Fitting a small helical binder to a STAS domain

The site on this STAS domain-containing protein, from the Rhizobium/Agrobacterium group, posed a problem of mixed chemistry. Its hydrophobic side chains lay among polar and charged ones, so a 66-residue binder had to cover the former without leaving the latter buried and unpaired. All structures and binding effects here were computed, not measured, and may be mistaken.

Target sequence: MDTPKQYYESINLPDVLSIRSASELYSKFIDEFDSNDTIVVSISESAEADLSFIQLIESARRQAKADGKTFKLSMPARGSVLKVLERAGFIESFDQEDENFWLHKEVKL

Starting binder: MNSFLAFLYLAYEIAKEPGISDKARRRQLEAVLEGLEIIIEESKSEEDKSLAKELYRKIRYDLKNL

Predicted starting complex, target first:
Amino acid sequence: MDTPKQYYESINLPDVLSIRSASELYSKFIDEFDSNDTIVVSISESAEADLSFIQLIESARRQAKADGKTFKLSMPARGSVLKVLERAGFIESFDQEDENFWLHKEVKL
Amino acid sequence: MNSFLAFLYLAYEIAKEPGISDKARRRQLEAVLEGLEIIIEESKSEEDKSLAKELYRKIRYDLKNL
């Protein structure tokens, strides 16, 4: 009866991410949420992200939450993504939900 | 409103949320300005350019009041 999949789409991002491609990706996220309740995004360790890309991901995350959808990263932030999060001051303002999303931190021991 | 401009509006709203430092807010607002500059310089839609210029002005005001 139930399908073997849990109604999600996995999206792999390119290694070089620019502000111009960010708008196309945002549109893709919005379109995918029409057909899926969950989107999982994969960012390669070698990807070169800028602040605008981080803002894209966070904007998509907020829009998904507002629409009752789920938006996740397949891996915690690492490499270039993590460095930008640190330099742009995102980490300093993270609450627990932010740490779970970006860093996959669920339990503080 | 096109998706690029919609994304930038949402990034602006996120940058304005309470609980982030003035330094983080400045960096995020400046990144939104960079995206808006692309629309202002390159869009073929006069409506999009006008909306981008208005948000640009609003962000410049916010930055001066940090």

The starting design was the first baseline. Its first helix lay along the target's Y26, Q55 and S59, while its second ran from the target's R87 past L51 to R20.

The variant with L to H at position 10 and Q to Y at position 28 looked like a far worse binder in the prediction. The binder's L10 had rested on the target's S59, and its Q28 had met F90 and hydrogen-bonded through its backbone to Q55. No reliable complex emerged to explain the loss.

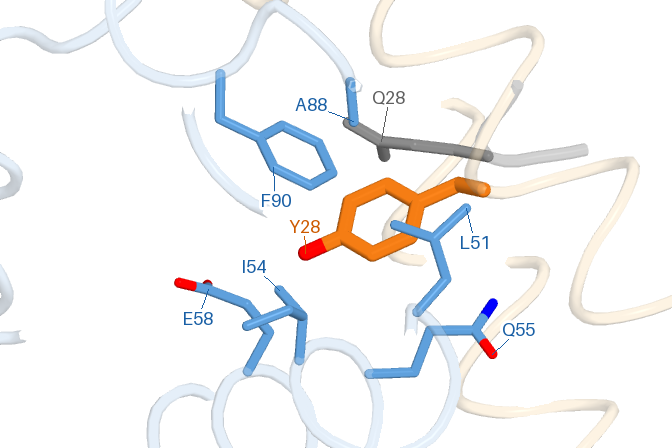
Q to Y at position 28 near the target's L51, Q55 and F90, with old side chains gray, new ones orange and target residues blue throughout the close-ups. These views use one predicted model apiece and draw its polar contacts as dashes; the text counts only contacts that most of the models share.

With L to M at position 10 and Q to I at position 28, predicted binding was severely compromised. Placement was again uncertain. Both variants had removed the binder's Q28 amide, but both had also changed position 10.

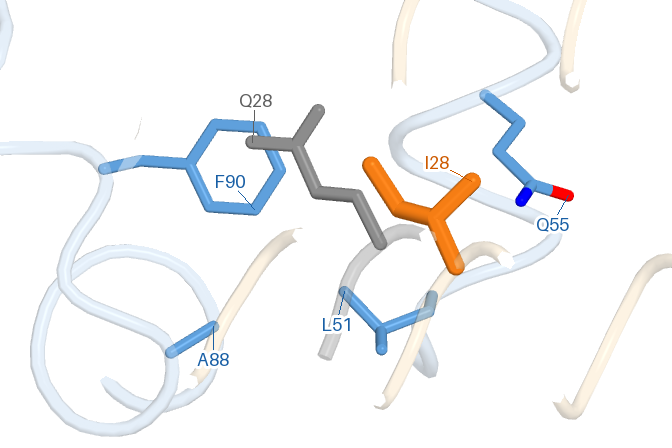
Q to I at position 28 near the target's Q55, A88 and F90.

The form with R to E at position 27 and A to D at position 31 was predicted to grip much less tightly. The binder's R27 had hydrogen-bonded to the backbone of the target's R87; glutamate lay against L51 instead. Aspartate traded alanine's contact with the target's L51 for a hydrogen bond to S52. Placing acids around a leucine was plausibly costly.

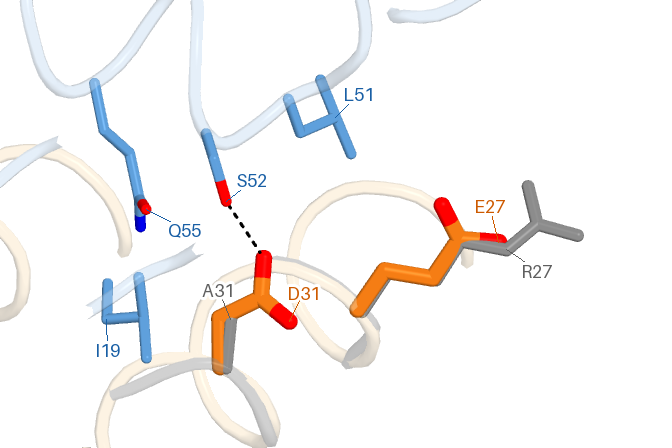
A to D at position 31 and R to E at position 27 near the target's L51 and S52, with the old binder laid onto the new pose.

Swapping S to V at position 3 and G to L at position 35 gave what looked, computationally, like a better binder. Valine exchanged serine's contacts with the target's Y26 and S27 for I30, and leucine settled on I19, which glycine had only grazed. Added hydrophobic burial probably outweighed the loss of the binder's E42 salt bridge to the target's R20. This became the baseline.

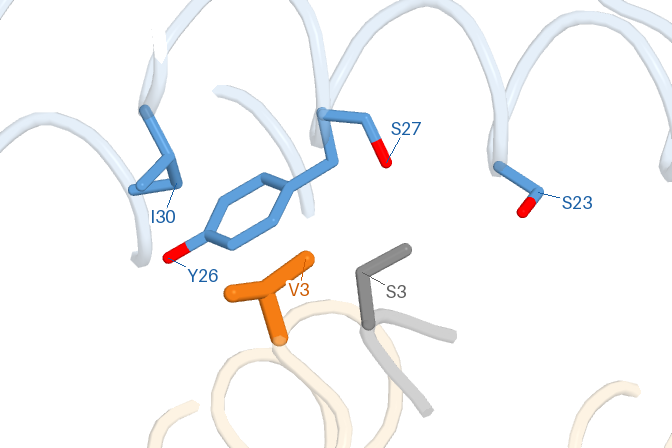
S to V at position 3 near the target's Y26, S27 and I30.

Changing A to L at position 31 and E to Q at position 42 was expected to impair binding badly. Alanine had touched the target's L51, while the glutamate had no stable partner. No dependable pose was found, leaving the cause open.

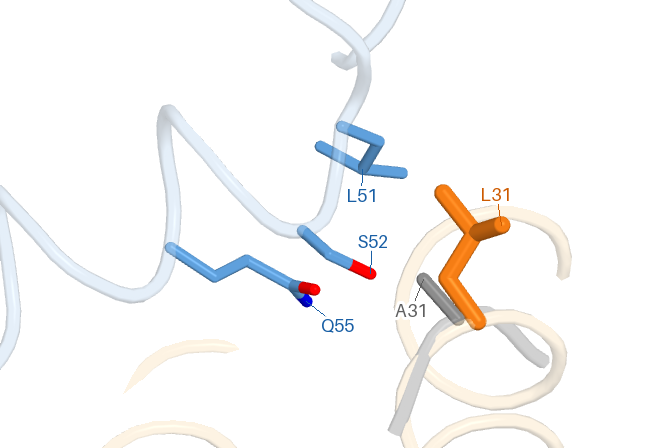
A to L at position 31 near the target's L51, S52 and Q55, with the variant laid onto the earlier pose.

The form with F to P at position 4 and F to L at position 7 gripped more tightly in the model. Proline, often tolerated in a helix's first turn, met the target's I19 instead of A22 and S23. Leucine retained the target's Q55 and L56 but released Y26 and S59. The binder's V3 gained the target's A22 and S23, and its L8 reached I19, suggesting that smaller side chains let the helix reseat. This became the baseline.

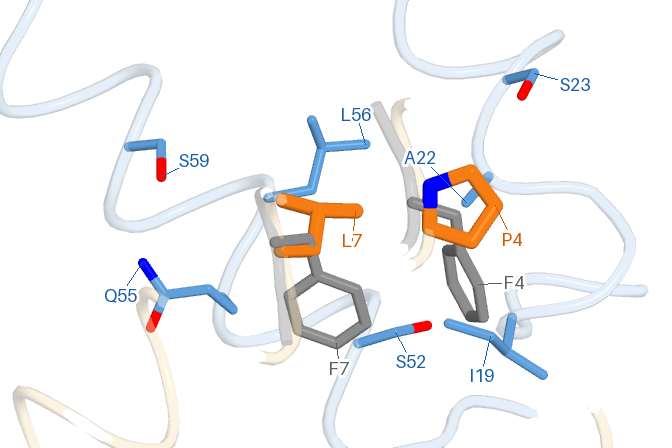
F to L at position 7 and F to P at position 4 near the target's I19, Q55 and L56, with the old binder laid onto the new pose.

With L to M at position 7 and S to H at position 21, the binder was predicted to be much poorer. Methionine kept leucine's partners, the target's Q55 and L56. Histidine, however, only brushed the target's E92, to which serine had hydrogen-bonded, so the loop swap was the likelier cause.

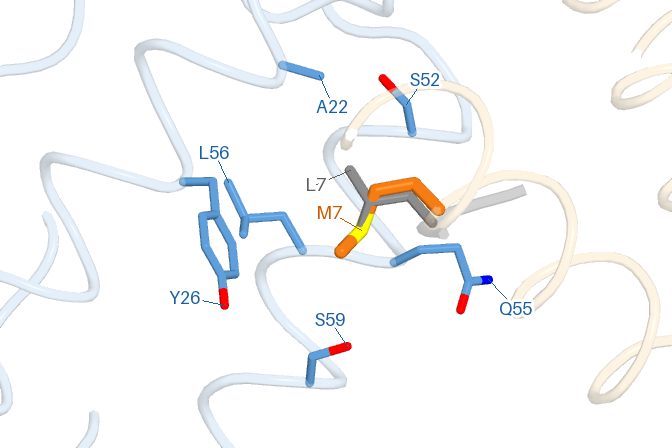
L to M at position 7 near the target's Q55 and L56.

Swapping V to S at position 3 and V to I at position 32 sharply weakened predicted binding. Serine kept the target's Y26 but lost A22 and S23, perhaps for want of valine's hydrophobic branch. Isoleucine made firmer contact with the target's L51, evidently without rescuing the pair.

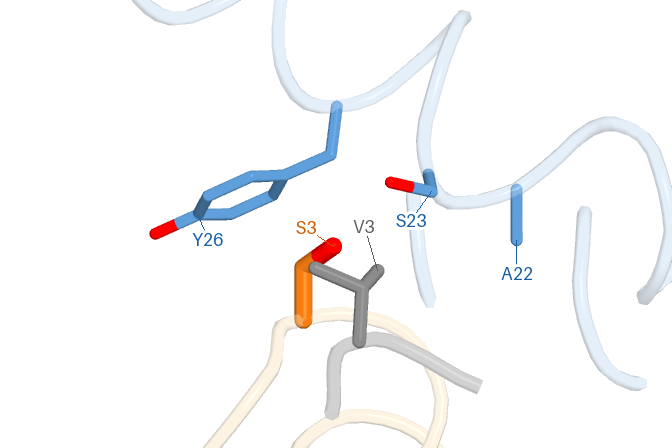
V to S at position 3 near the target's A22, S23 and Y26.

The form with P to V at position 4 and L to M at position 35 was expected to grip about as tightly as the baseline, which stayed. Valine still met the target's I19, and methionine kept I19, D50 and L51, losing S52. Both positions seemed to tolerate similar hydrophobic side chains.

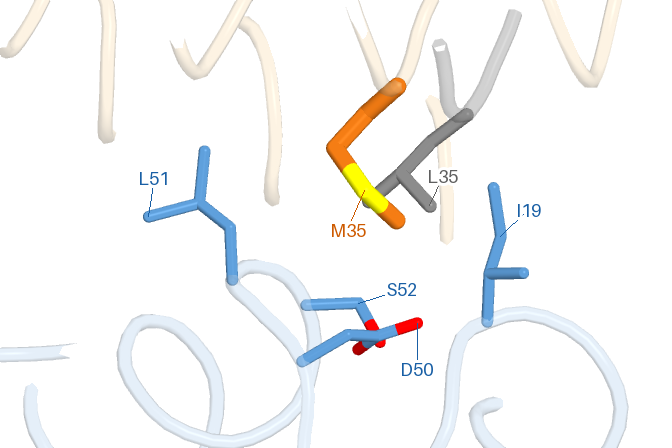
L to M at position 35 near the target's I19, D50, L51 and S52.

The variant with L to Q at position 10 and A to E at position 31 looked like a better binder in the calculation. Where leucine had simply leaned on the target's Q55, glutamine hydrogen-bonded to its side chain and backbone. Glutamate preserved alanine's contact with the target's L51 and added a salt bridge to R87, a reach the shorter aspartate had not shown. Either swap could have helped, and both entered the baseline.

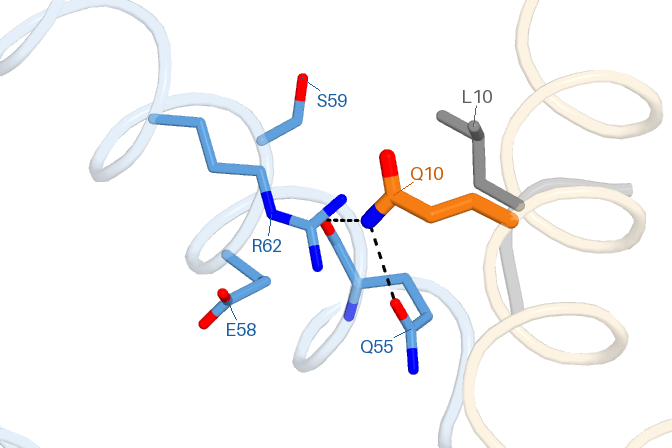
L to Q at position 10 near the target's Q55, E58 and R62.

With L to Y at position 8 and E to M at position 42, modelled binding suffered greatly. Tyrosine kept the target's I19 and added a hydrogen bond to S52. Methionine could not sustain the salt bridge to the target's R20, which E42 had by then regained, and the binder's I38 also left that arginine. This loosening may have outweighed the new bond.

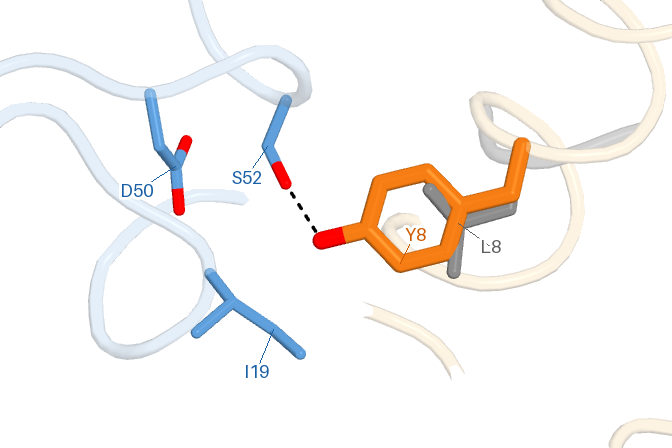
L to Y at position 8 near the target's I19 and S52.

The form with A to F at position 24 and L to I at position 35 was predicted to grip less tightly. Phenylalanine spread from the target's G89 onto A88 and F90, but the binder's S21 lost its hydrogen bond to E92. Isoleucine lost the target's S52, as methionine had without apparent harm, so crowding by the ring or isoleucine's different branching seemed more plausible causes.

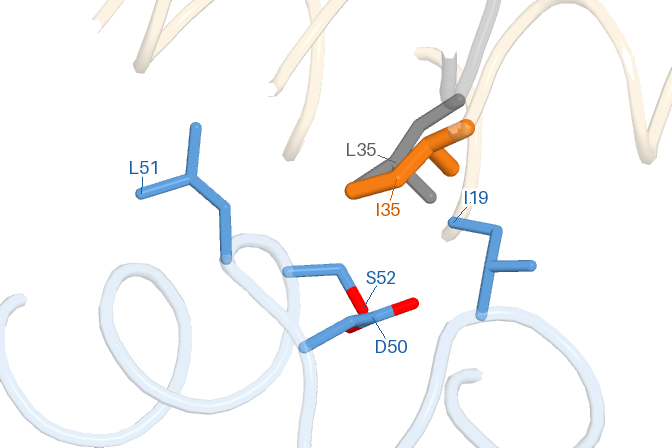
L to I at position 35 near the target's I19, L51 and S52.

Swapping L to I at position 8 and I to E at position 38 made the predicted binder neither clearly better nor worse. Position 8 stayed on the target's I19, while glutamate kept I19 and R20 and formed a salt bridge with the latter. The cost of desolvating the charge may have offset that pairing. The baseline stayed.

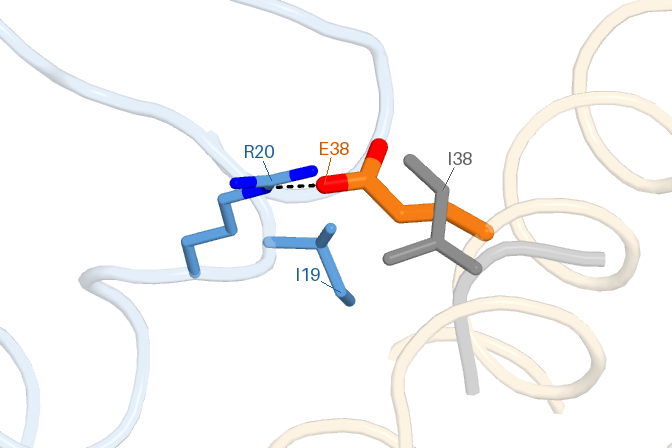
I to E at position 38 near the target's I19 and R20.

With L to F at position 7 and Q to K at position 28, binding was expected to deteriorate badly. The ring added the target's A22 to Q55 and L56, but the binder's V3 lost A22 and its Q10 lost the hydrogen bonds to Q55, suggesting a displaced helix. Lysine stayed against the target's A88 and F90 without the bond that glutamine now made to the A88 backbone.

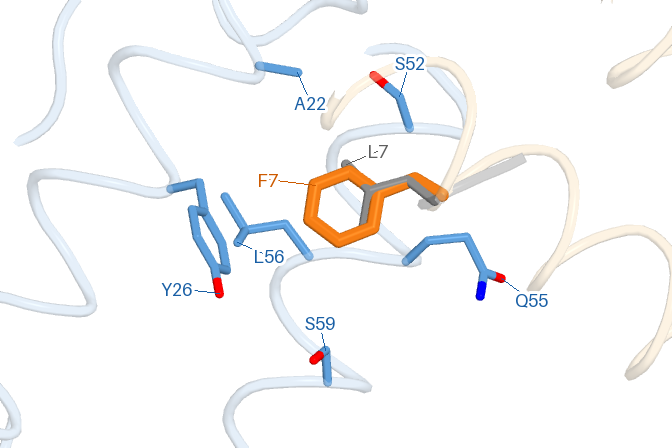
L to F at position 7 near the target's A22, Q55 and L56.

The form with Q to R at position 28 and L to Y at position 35 gripped far less tightly in the model. Arginine kept the hydrogen bond to the target's A88 and added one to S93. Tyrosine, though, lost the target's I19 and S52, and the binder's Q10 no longer bonded to Q55. The added bulk may have disturbed both helices.

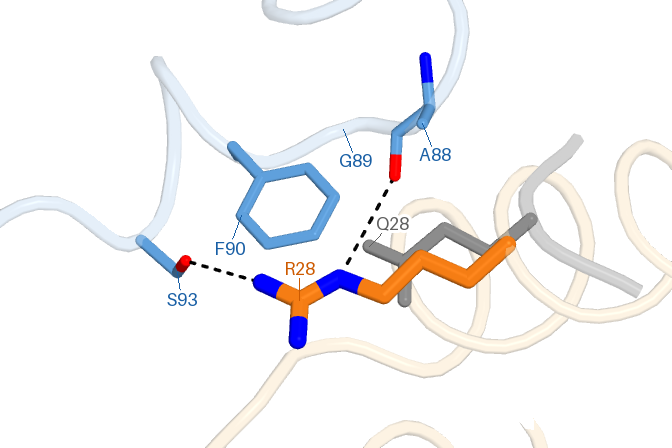
Q to R at position 28 near the target's A88, F90 and S93.

The variant with L to G at position 7 and V to W at position 32 was predicted to be a far worse binder. No trustworthy pose resulted. Glycine removed the side chain that had covered the target's Q55 and L56 and may have destabilized the helix, while tryptophan added bulk where valine had just skimmed L51.

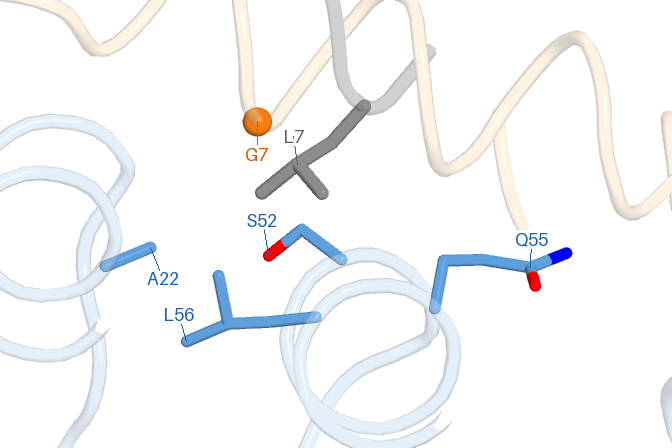
L to G at position 7 near the target's Q55 and L56.

With E to N at position 31 and L to F at position 35, predicted binding was heavily compromised. Asparagine hydrogen-bonded to the target's S52 and Q55 but forfeited the R87 salt bridge. Phenylalanine left the target's D50 and L51 and reached A22, while the binder's V3, P4 and L7 each lost a contact, consistent with crowding.

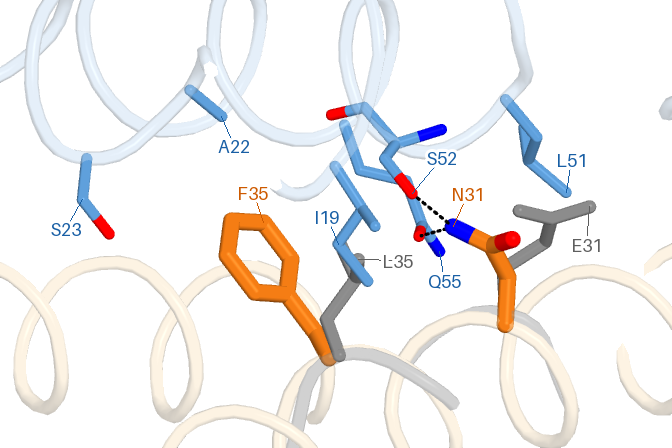
L to F at position 35 and E to N at position 31 near the target's I19, A22, L51 and S52, with the old binder laid onto the new pose.

The best design therefore carried V3, P4, L7, Q10, E31 and L35. It had a confidently modelled interface and was predicted to bind far better than the start.

Final binder: MNVPLALLYQAYEIAKEPGISDKARRRQLEEVLELLEIIIEESKSEEDKSLAKELYRKIRYDLKNL

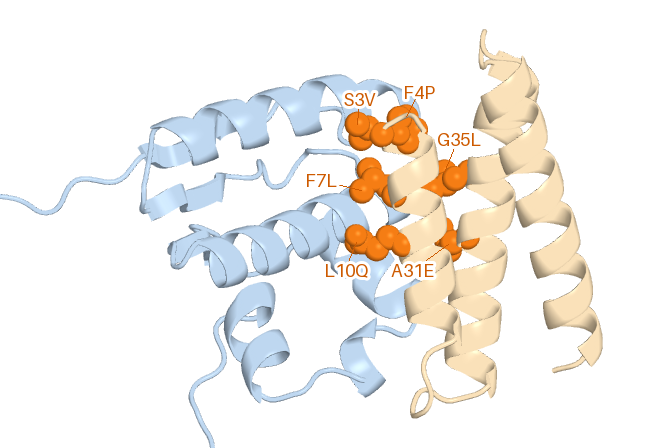
The final complex, with the target pale blue, the binder pale orange and side chains that differ from the start as orange spheres.

Because swaps came in pairs, individual preferences remained inferences. The predictions favored modest aliphatic side chains at the center: valine at binder position 3 against the target's A22, S23 and Y26, leucine at 7 against Q55 and L56, and leucine or methionine at 35 against I19 and L51. Proline or valine at 4 and leucine or isoleucine at 8 also suited the target's I19.

Around this center they favored polar groups matched to their partners: the binder's Q10 with the target's Q55, S21 with E92, Q28 with the A88 backbone, E31 with R87 and E42 with R20. They argued against aromatic rings at binder positions 7, 8, 24 and 35, glycine at 7, replacing Q28, and trading a salt bridge for new hydrogen bonds.